The target is a bacterial DUF4352 domain-containing protein.

Target sequence: MKLTSAMLADAAQVTAGKLYVLGGAFDTITARSFPVVYRSLAVVLVAEVGPSDRNRDLSLRIALFDEDGGDMGVESLGNLRVGAPASIPAGAATVVPLVGAFGNVRFPGPGGYVFVVEHEGGELARIPFRLRLAP

Starting nanobody, numbered sequentially along its chain: QLQLVESGGGLVQAGGSLRLSCTASGSTYRMGWFRQGPGKEREFVAYISRSGIYKYYADSVKGRFTISRDNAKNTLYLQMNSLKSEDTAVYYCAAAGPSFSAPLVWGKGTRVTVSS

Predicted structure:
């Protein structure tokens, strides 16, 4: 399993197999003051699930770290399973959109942060971003 | 229970310098300085990562204030140079613990008065 897309968004959802994203693809959050609680943040992923990964449980972990590599204690765990119906050509991959929603994330100050996406002890993606104090 | 104690505040003439200290009762992660002037909301001053490598300042204090820490002593510092009357405030130390979902821990504050 691999990711073909990974980004931040203000909000996202998957409905009827389609991904709907509001305020996506940013790398900077500006805050009026600190500490700040950011009420809604989404990590949007598009996975490609190949033949060897069909019919088994695929676990994902999305976790937040600061720029020192410190664990922020914020994570989302996910699990997905892709079948192998006869209608899928041999060797074909399936595209699966995924959303990790994070509510009330507390940022103590400005600086660099990163979401890390892991699967089976391996890193699939890093999504770095910054918190800045408004002028 | 983590406790923070600030010291080093006082009365200083404009253009002068002060060094604030904040001693923590145990290990801390990210730390920062905040201040509250008369009739104003508490505002961000400076912030330092656990390693001490990454430092951030409010625009109003850049080039005049320097944040630093000594993790062996559990102590945070703020060197304040070229002080101005608008720097008059109660200065607060704040620290994040190992859980970022918990609120910041705050000290009781130390008063800085800059006279003209």
């Amino acid at each position: 399993m691999k990711l073909t897309s990974a980004m931040l968004a203000d909000a996202a959802q998957v409905t009827a197999g389609k991904l709907y994203v509001l305020g996506g693809a940013f790398d900077t959050i500006t805050a009026r003051s600190f500490p700040v609680v950011y009420r809604s943040l989404a990590v949007v992923l598009v996975a490609e699930v190949g033949p060897s990964d069909r019919n088994r449980d695929l676990s994902l972990r999305i976790a937040l770290f600061d720029e020192d590599g410190g664990d922020m204690g914020v994570e989302s765990l996910g699990n997905l399973r892709v079948g192998a119906p006869a209608s899928i050509p041999a060797g074909a991959a399936t595209v699966v959109p995924l959303v990790g929603a994070f509510g009330n994330v507390r940022f103590p100050g400005p600086g660099g942060y990163v979401f890390v996406v892991e699967h089976e002890g391996g890193e699939l993606a890093r999504i770095p971003f910054r918190l800045r104090l408004a002028p | 229970q983590l406790q923070l104690v600030e010291s080093g505040g006082g009365l200083v003439q404009a253009g002068g310098s002060l060094r604030l200290s904040c001693t923590a009762s145990g290990s801390t992660y990210r730390m920062g300085w905040f201040r509250q002037g008369p009739g104003k909301e508490r505002e961000f001053v400076a912030y330092i990562s656990r390693s001490g490598i990454y430092k951030y300042y409010a625009d109003s204090v850049k080039g005049r204030f320097t944040i630093s820490r000594d993790n062996a002593k559990n102590t945070l510092y703020l060197q304040m140079n070229s002080l101005k009357s608008e720097d008059t405030a109660v200065y607060y130390c704040a620290a994040a613990g190992p859980s970022f979902s918990a609120p910041l821990v705050w000290g009781k504050g130390t008063r800085v008065t800059v006279s003209s």

All structures and effects described here come from computational prediction, not measurement.

Problem: Round 1 makes the swap Y56W, just past the binder's CDR2 loop. What does a larger ring do?

Solution: It is predicted to weaken binding. Y56 hydrogen-bonds to target E67 and rests against E67, P110 and G111, whereas the tryptophan variant cannot be placed reliably. The starting design remains the parent sequence, which changes only when a variant improves on it.

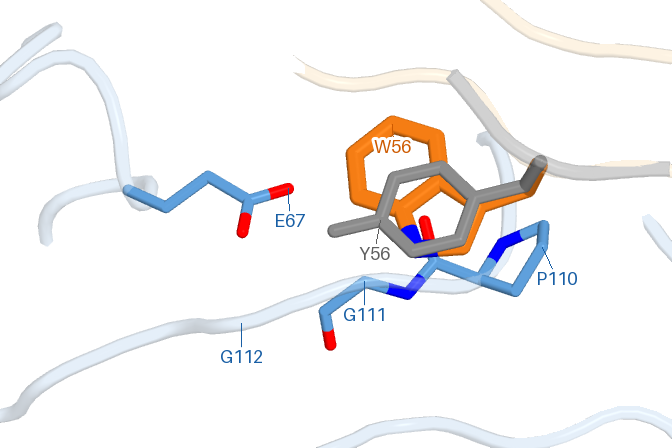
Y56W laid onto the parent's pose, with the old side chain gray, the new one orange and target E67, P110, G111 and G112 blue. Only one of the repeated predictions is pictured each time, with dashes for its possible hydrogen bonds; a bond that most other predictions lack is treated as absent in the text.

Problem: Round 2 tries A102E in the binder's CDR3. Does a negative charge matter here?

Solution: Predicted binding is about the same, and the swap is not kept. Alanine and glutamate alike only graze target R106, and no salt bridge forms.

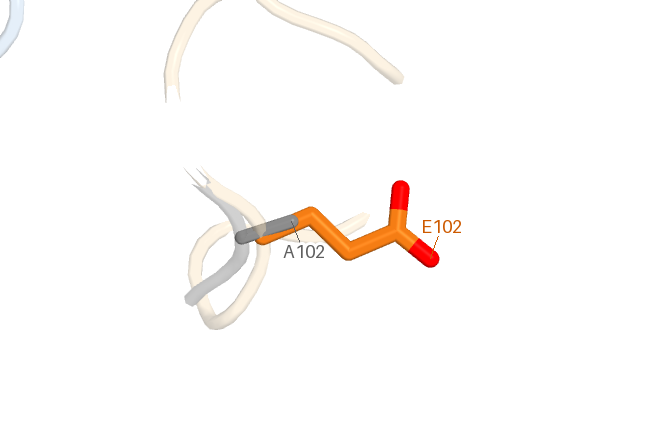
A102E, with no target residue near enough to draw.

Problem: Round 3 tests Y56H. Can a smaller polar ring stand in for tyrosine?

Solution: The modelled interface deteriorates, leaving no dependable pose. Histidine can form hydrogen bonds, but may be too short to reach target E67 as tyrosine does.

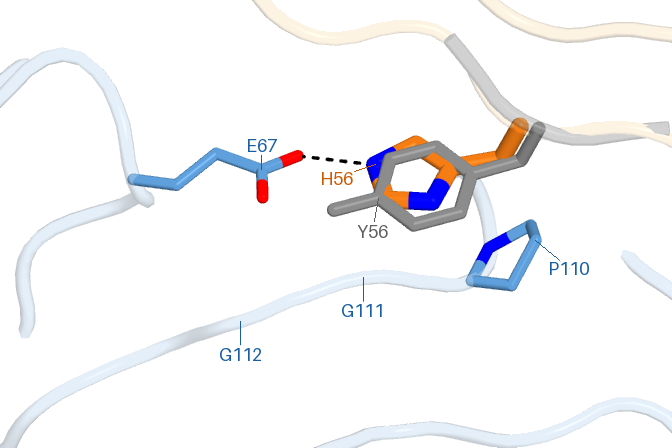
Y56H beside target E67, P110, G111 and G112.

Problem: Round 4 places A96R at the base of CDR3. How does a long, positive side chain fare?

Solution: The variant is predicted to bind more weakly. A96 has no consistent target contact and the arginine variant's placement is uncertain, so contacts do not explain the loss.

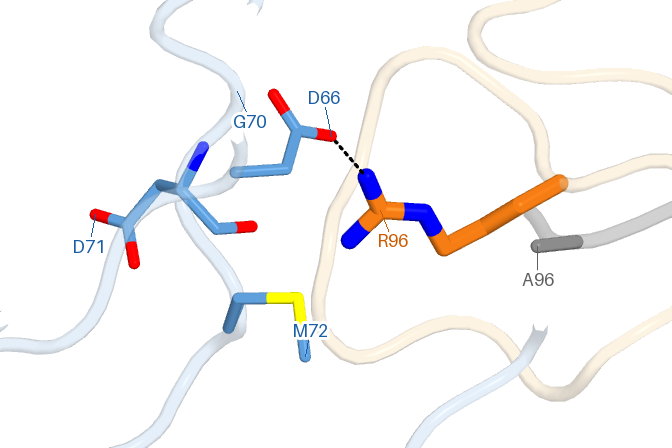
A96R with target D66, G70, D71 and M72.

Problem: Round 5 tries Y56I. What happens with a branched hydrophobic side chain?

Solution: Binding is predicted to weaken, and no convincing pose emerges. Isoleucine lacks both the hydroxyl that bonds to target E67 and the ring that lies against P110 and G111, and either could matter.

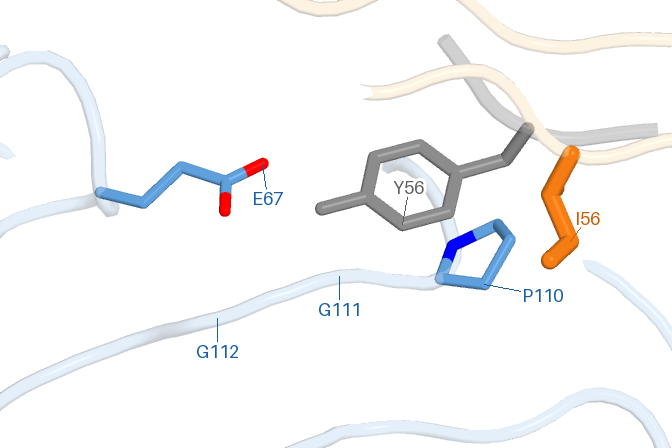
Y56I near target E67, P110, G111 and G112.

Problem: Round 6 introduces S49D in CDR2. What follows from making this serine an acid?

Solution: The modelled interface deteriorates. S49 hydrogen-bonds to target D68, while the aspartate variant has no settled placement. Repulsion from the target's acidic D66, E67 and D68 is a plausible cause.

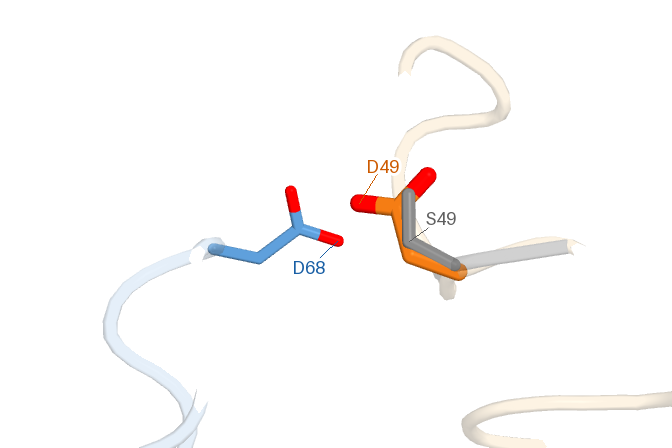
S49D laid onto the parent's pose, beside target D68.

Problem: Round 7 makes S101N in CDR3. How does an amide compare with a hydroxyl?

Solution: The swap is predicted to strengthen binding. N101 keeps the hydrogen bond from its own backbone to target R106 and adds one to that residue's backbone, perhaps through its longer reach. S101N joins the parent sequence.

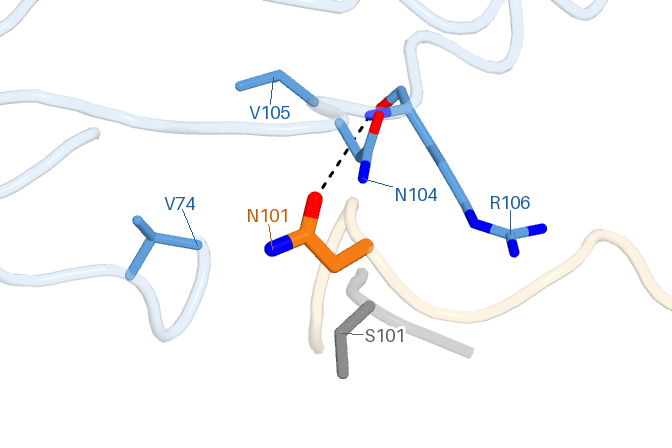
S101N with target V74, N104, V105 and R106.

Problem: Round 8 combines I53S/K55T around the end of CDR2. What do smaller, hydroxyl-bearing side chains do?

Solution: This pair is predicted to bind far more weakly, with no trustworthy pose. Neither original residue steadily touches the target, so contacts offer no explanation, and neither swap can be blamed alone.

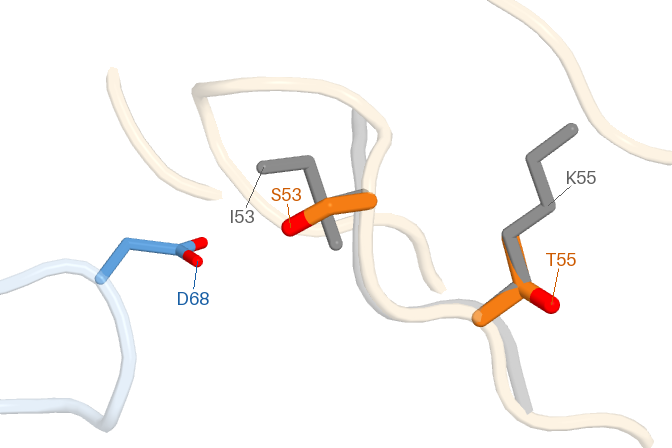
I53S/K55T with target D68.

Problem: Round 9 tests L104K, late in CDR3. Does a charge suit this position?

Solution: The modelled interface deteriorates sharply. L104 nestles against target P35 and P108, and with lysine the binder finds no reliable seat. These nonpolar rings probably offer little compensation for burying a charge.

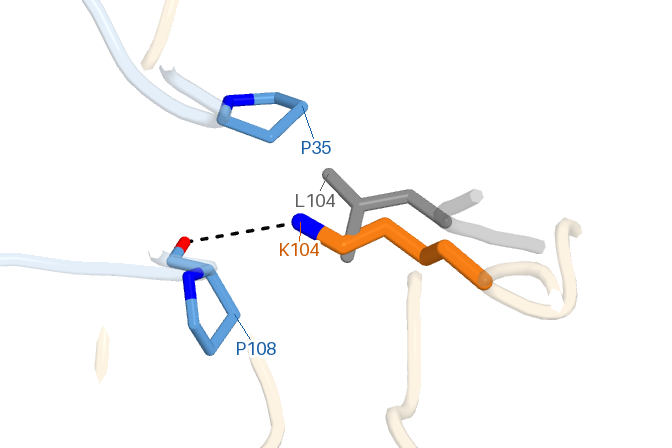
L104K beside target P35 and P108.

Problem: Round 10 tries L104W. What does a larger hydrophobic side chain do there?

Solution: It too is predicted to weaken binding greatly. Leucine's fit against target P35 and P108 gives way to an uncertain pose, suggesting that size and shape matter alongside hydrophobicity.

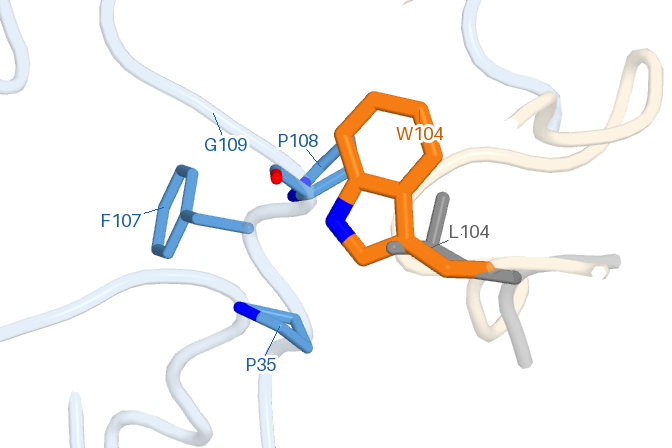
L104W laid onto the parent's pose, with target P35, F107, P108 and G109.

Problem: Round 11 pairs S49K/F100N, adding a charge in CDR2 and removing a ring from CDR3. What is the net effect?

Solution: The variant is predicted to bind more tightly and becomes the parent sequence. K49 trades serine's hydrogen bond to target D68 for a salt bridge with E67, packing against D66 and E67, and a hydrogen bond to the G112 backbone. Where binder F100 lay against target M72 and V74, N100 only brushes M72 and G73.

Elsewhere, binder R30 shifts its hydrogen bond from target Y113 to the D71 backbone. Lysine seems suited to this acidic patch, but the swaps are not tested separately.

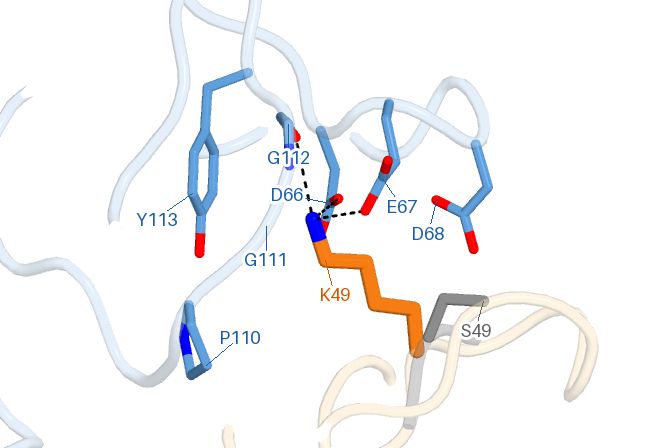
S49K among target D66, E67, D68, P110, G111, G112 and Y113.

Problem: Round 12 makes S51K. What does another lysine in CDR2 bring?

Solution: Predicted binding weakens. K51 retains serine's backbone hydrogen bond and packing with target D68, and even adds a bond to the D68 backbone. The contacts do not account for the decline.

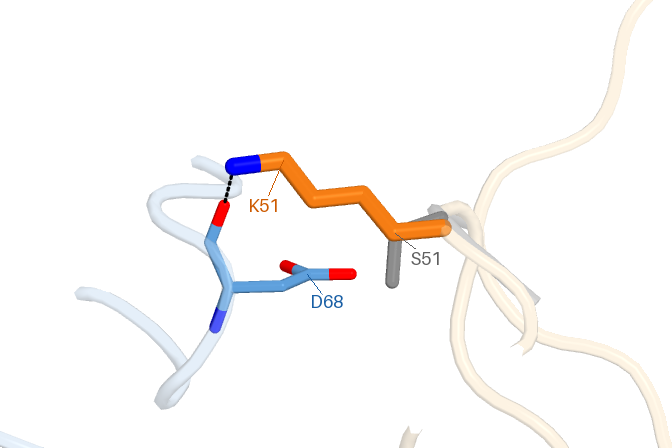
S51K next to target D68.

Problem: Round 13 applies K49G/N101S/P103A, trimming side chains in CDR2 and CDR3. How does the design respond?

Solution: The modelled interface improves, and all three swaps carry forward. G49 gives up lysine's contacts and merely skims target D68, while A103 loses proline's contact with target R106. The restored S101 leaves target M72, V74 and R106 to hydrogen-bond with D66, rest on G70 and pair backbone to backbone with D71.

Binder A102 also settles against target M72. CDR3 appears to find a different fit, though no single swap can take the credit.

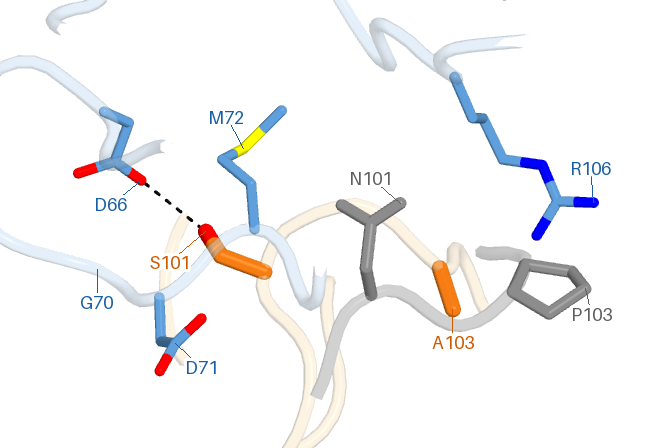
N101S/P103A, with the old binder laid onto the new pose, near target D66, G70, D71, M72 and R106.

Problem: Round 14 combines Y54R/A102E. What comes of a positive charge in CDR2 and a negative one in CDR3?

Solution: Binding is predicted to be much weaker. R54 keeps tyrosine's contact with target E67 and adds a salt bridge. However, E102 loses alanine's packing against target M72 and scarcely reaches R106, while binder S101 loses its hold on target D66, G70 and D71.

Disruption of CDR3 may outweigh the new bridge. A102E was neutral in a different version of that loop, so the loss cannot be assigned to either swap.

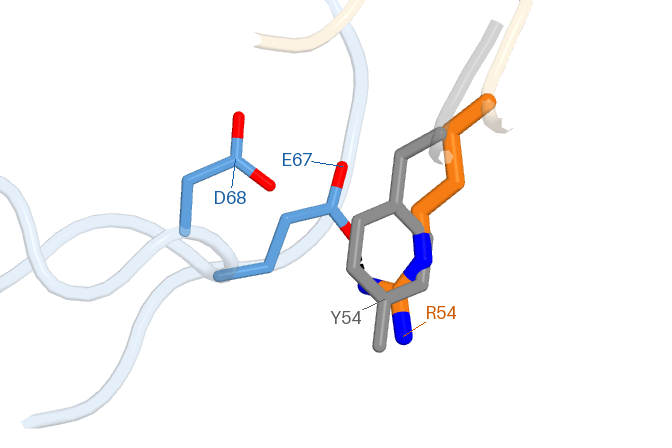
Y54R beside target E67 and D68.

Problem: Round 15 makes Y29L in CDR1. What happens when leucine replaces this ring?

Solution: The swap is predicted to strengthen binding and enters the parent sequence. Y29 touches target G70, whereas L29 has no lasting target contact. Binder A102 gains packing against target R106, so the benefit may be indirect.

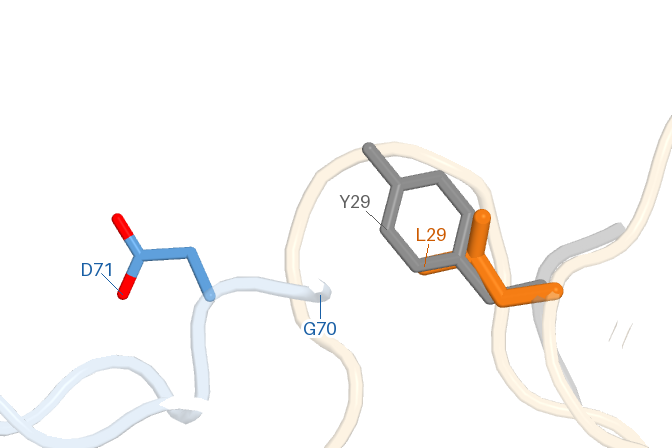
Y29L with target G70 and D71.

Problem: Round 16 tries Y47L, just before CDR2. How does the same exchange fare here?

Solution: The modelled interface improves, and the swap is kept. Y47 spans target P108, G109 and P110, while L47 meets only G109. Binder R30 moves its salt bridge from target E67 to D66, gaining contact with P108 and a hydrogen bond to Y113. The smaller residue may permit this arrangement, although binder F44 and L104 each lose some packing.

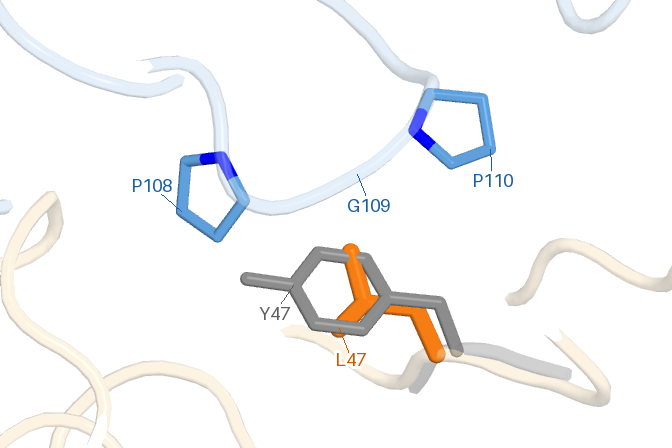
Y47L against target P108, G109 and P110.

Problem: Round 17 tests Y56F. What does removing only the hydroxyl do?

Solution: The variant is predicted to bind far more weakly. F56 still lies against target P110 and G111 but loses the hydrogen bond and packing with E67. Binder S51 also loses its bonds to target D68. The hydroxyl likely anchors this region, consistent with the losses for tryptophan, histidine and isoleucine.

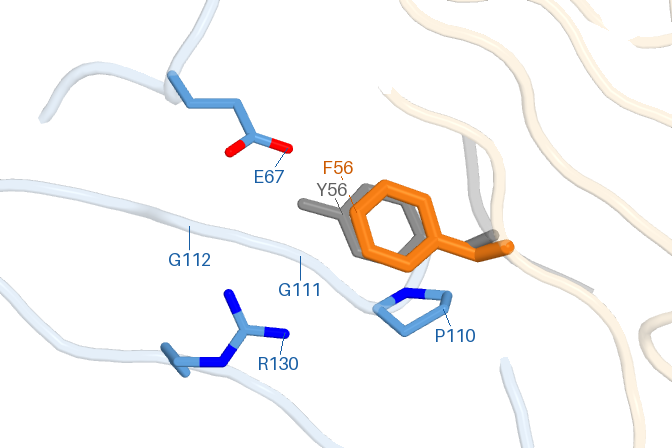
Y56F with target E67, P110, G111, G112 and R130.

Problem: Round 18 revisits S101N. What does it do in the current parent sequence?

Solution: This time it is predicted to weaken binding, so serine stays. N101 preserves the bonds to target D66 and D71 but leans on M72 instead of G70. In round 7 this position faced target R106, so the preferred side chain probably depends on how the loop sits.

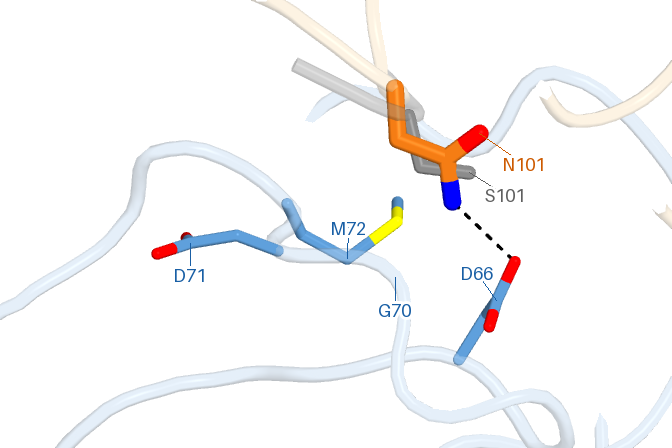
S101N among target D66, G70, D71 and M72.

The best design overall comes from round 16. It carries Y29L/Y47L/S49G/F100N/P103A and is predicted to bind far more tightly than the start, with a confidently modelled interface.

Final sequence: QLQLVESGGGLVQAGGSLRLSCTASGSTLRMGWFRQGPGKEREFVALIGRSGIYKYYADSVKGRFTISRDNAKNTLYLQMNSLKSEDTAVYYCAAAGPSNSAALVWGKGTRVTVSS

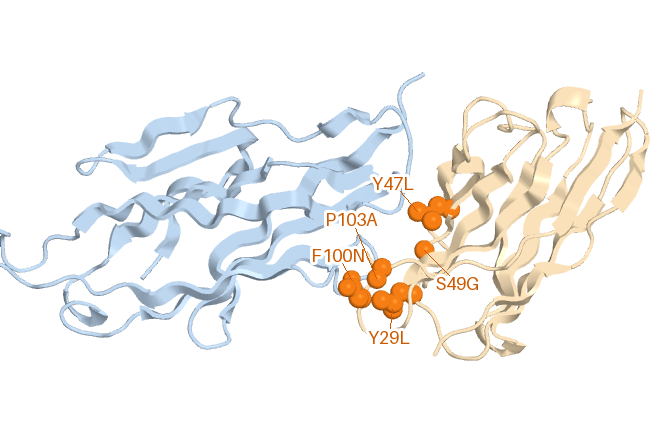
The final complex, with the target pale blue, the binder pale orange and side chains that differ from the start as orange spheres.

The predictions favor a binder that meets the target's acidic D66, E67 and D68 with well-placed polar groups. Binder Y56 needs its hydroxyl for target E67, and binder R30 supplies a positive charge for D66. Binder R50 and S51 hydrogen-bond to D68, with the binder's Y54 ring alongside. In the final CDR3, a small serine at 101 suits target D66, G70 and D71, while alanine at 102 fits against target M72 and R106.

Around this polar center, the models favor nonpolar side chains: binder F34 and W106 on target P35, L104 on target P108, L47 on target G109 and F44 on target P110. They disfavor replacing binder Y56, an acid at 49, lysine at 51, arginine at 96, lysine or tryptophan at 104, and the pairs I53S/K55T and Y54R/A102E. Although the site is acidic, adding positive charge does not reliably improve predicted binding.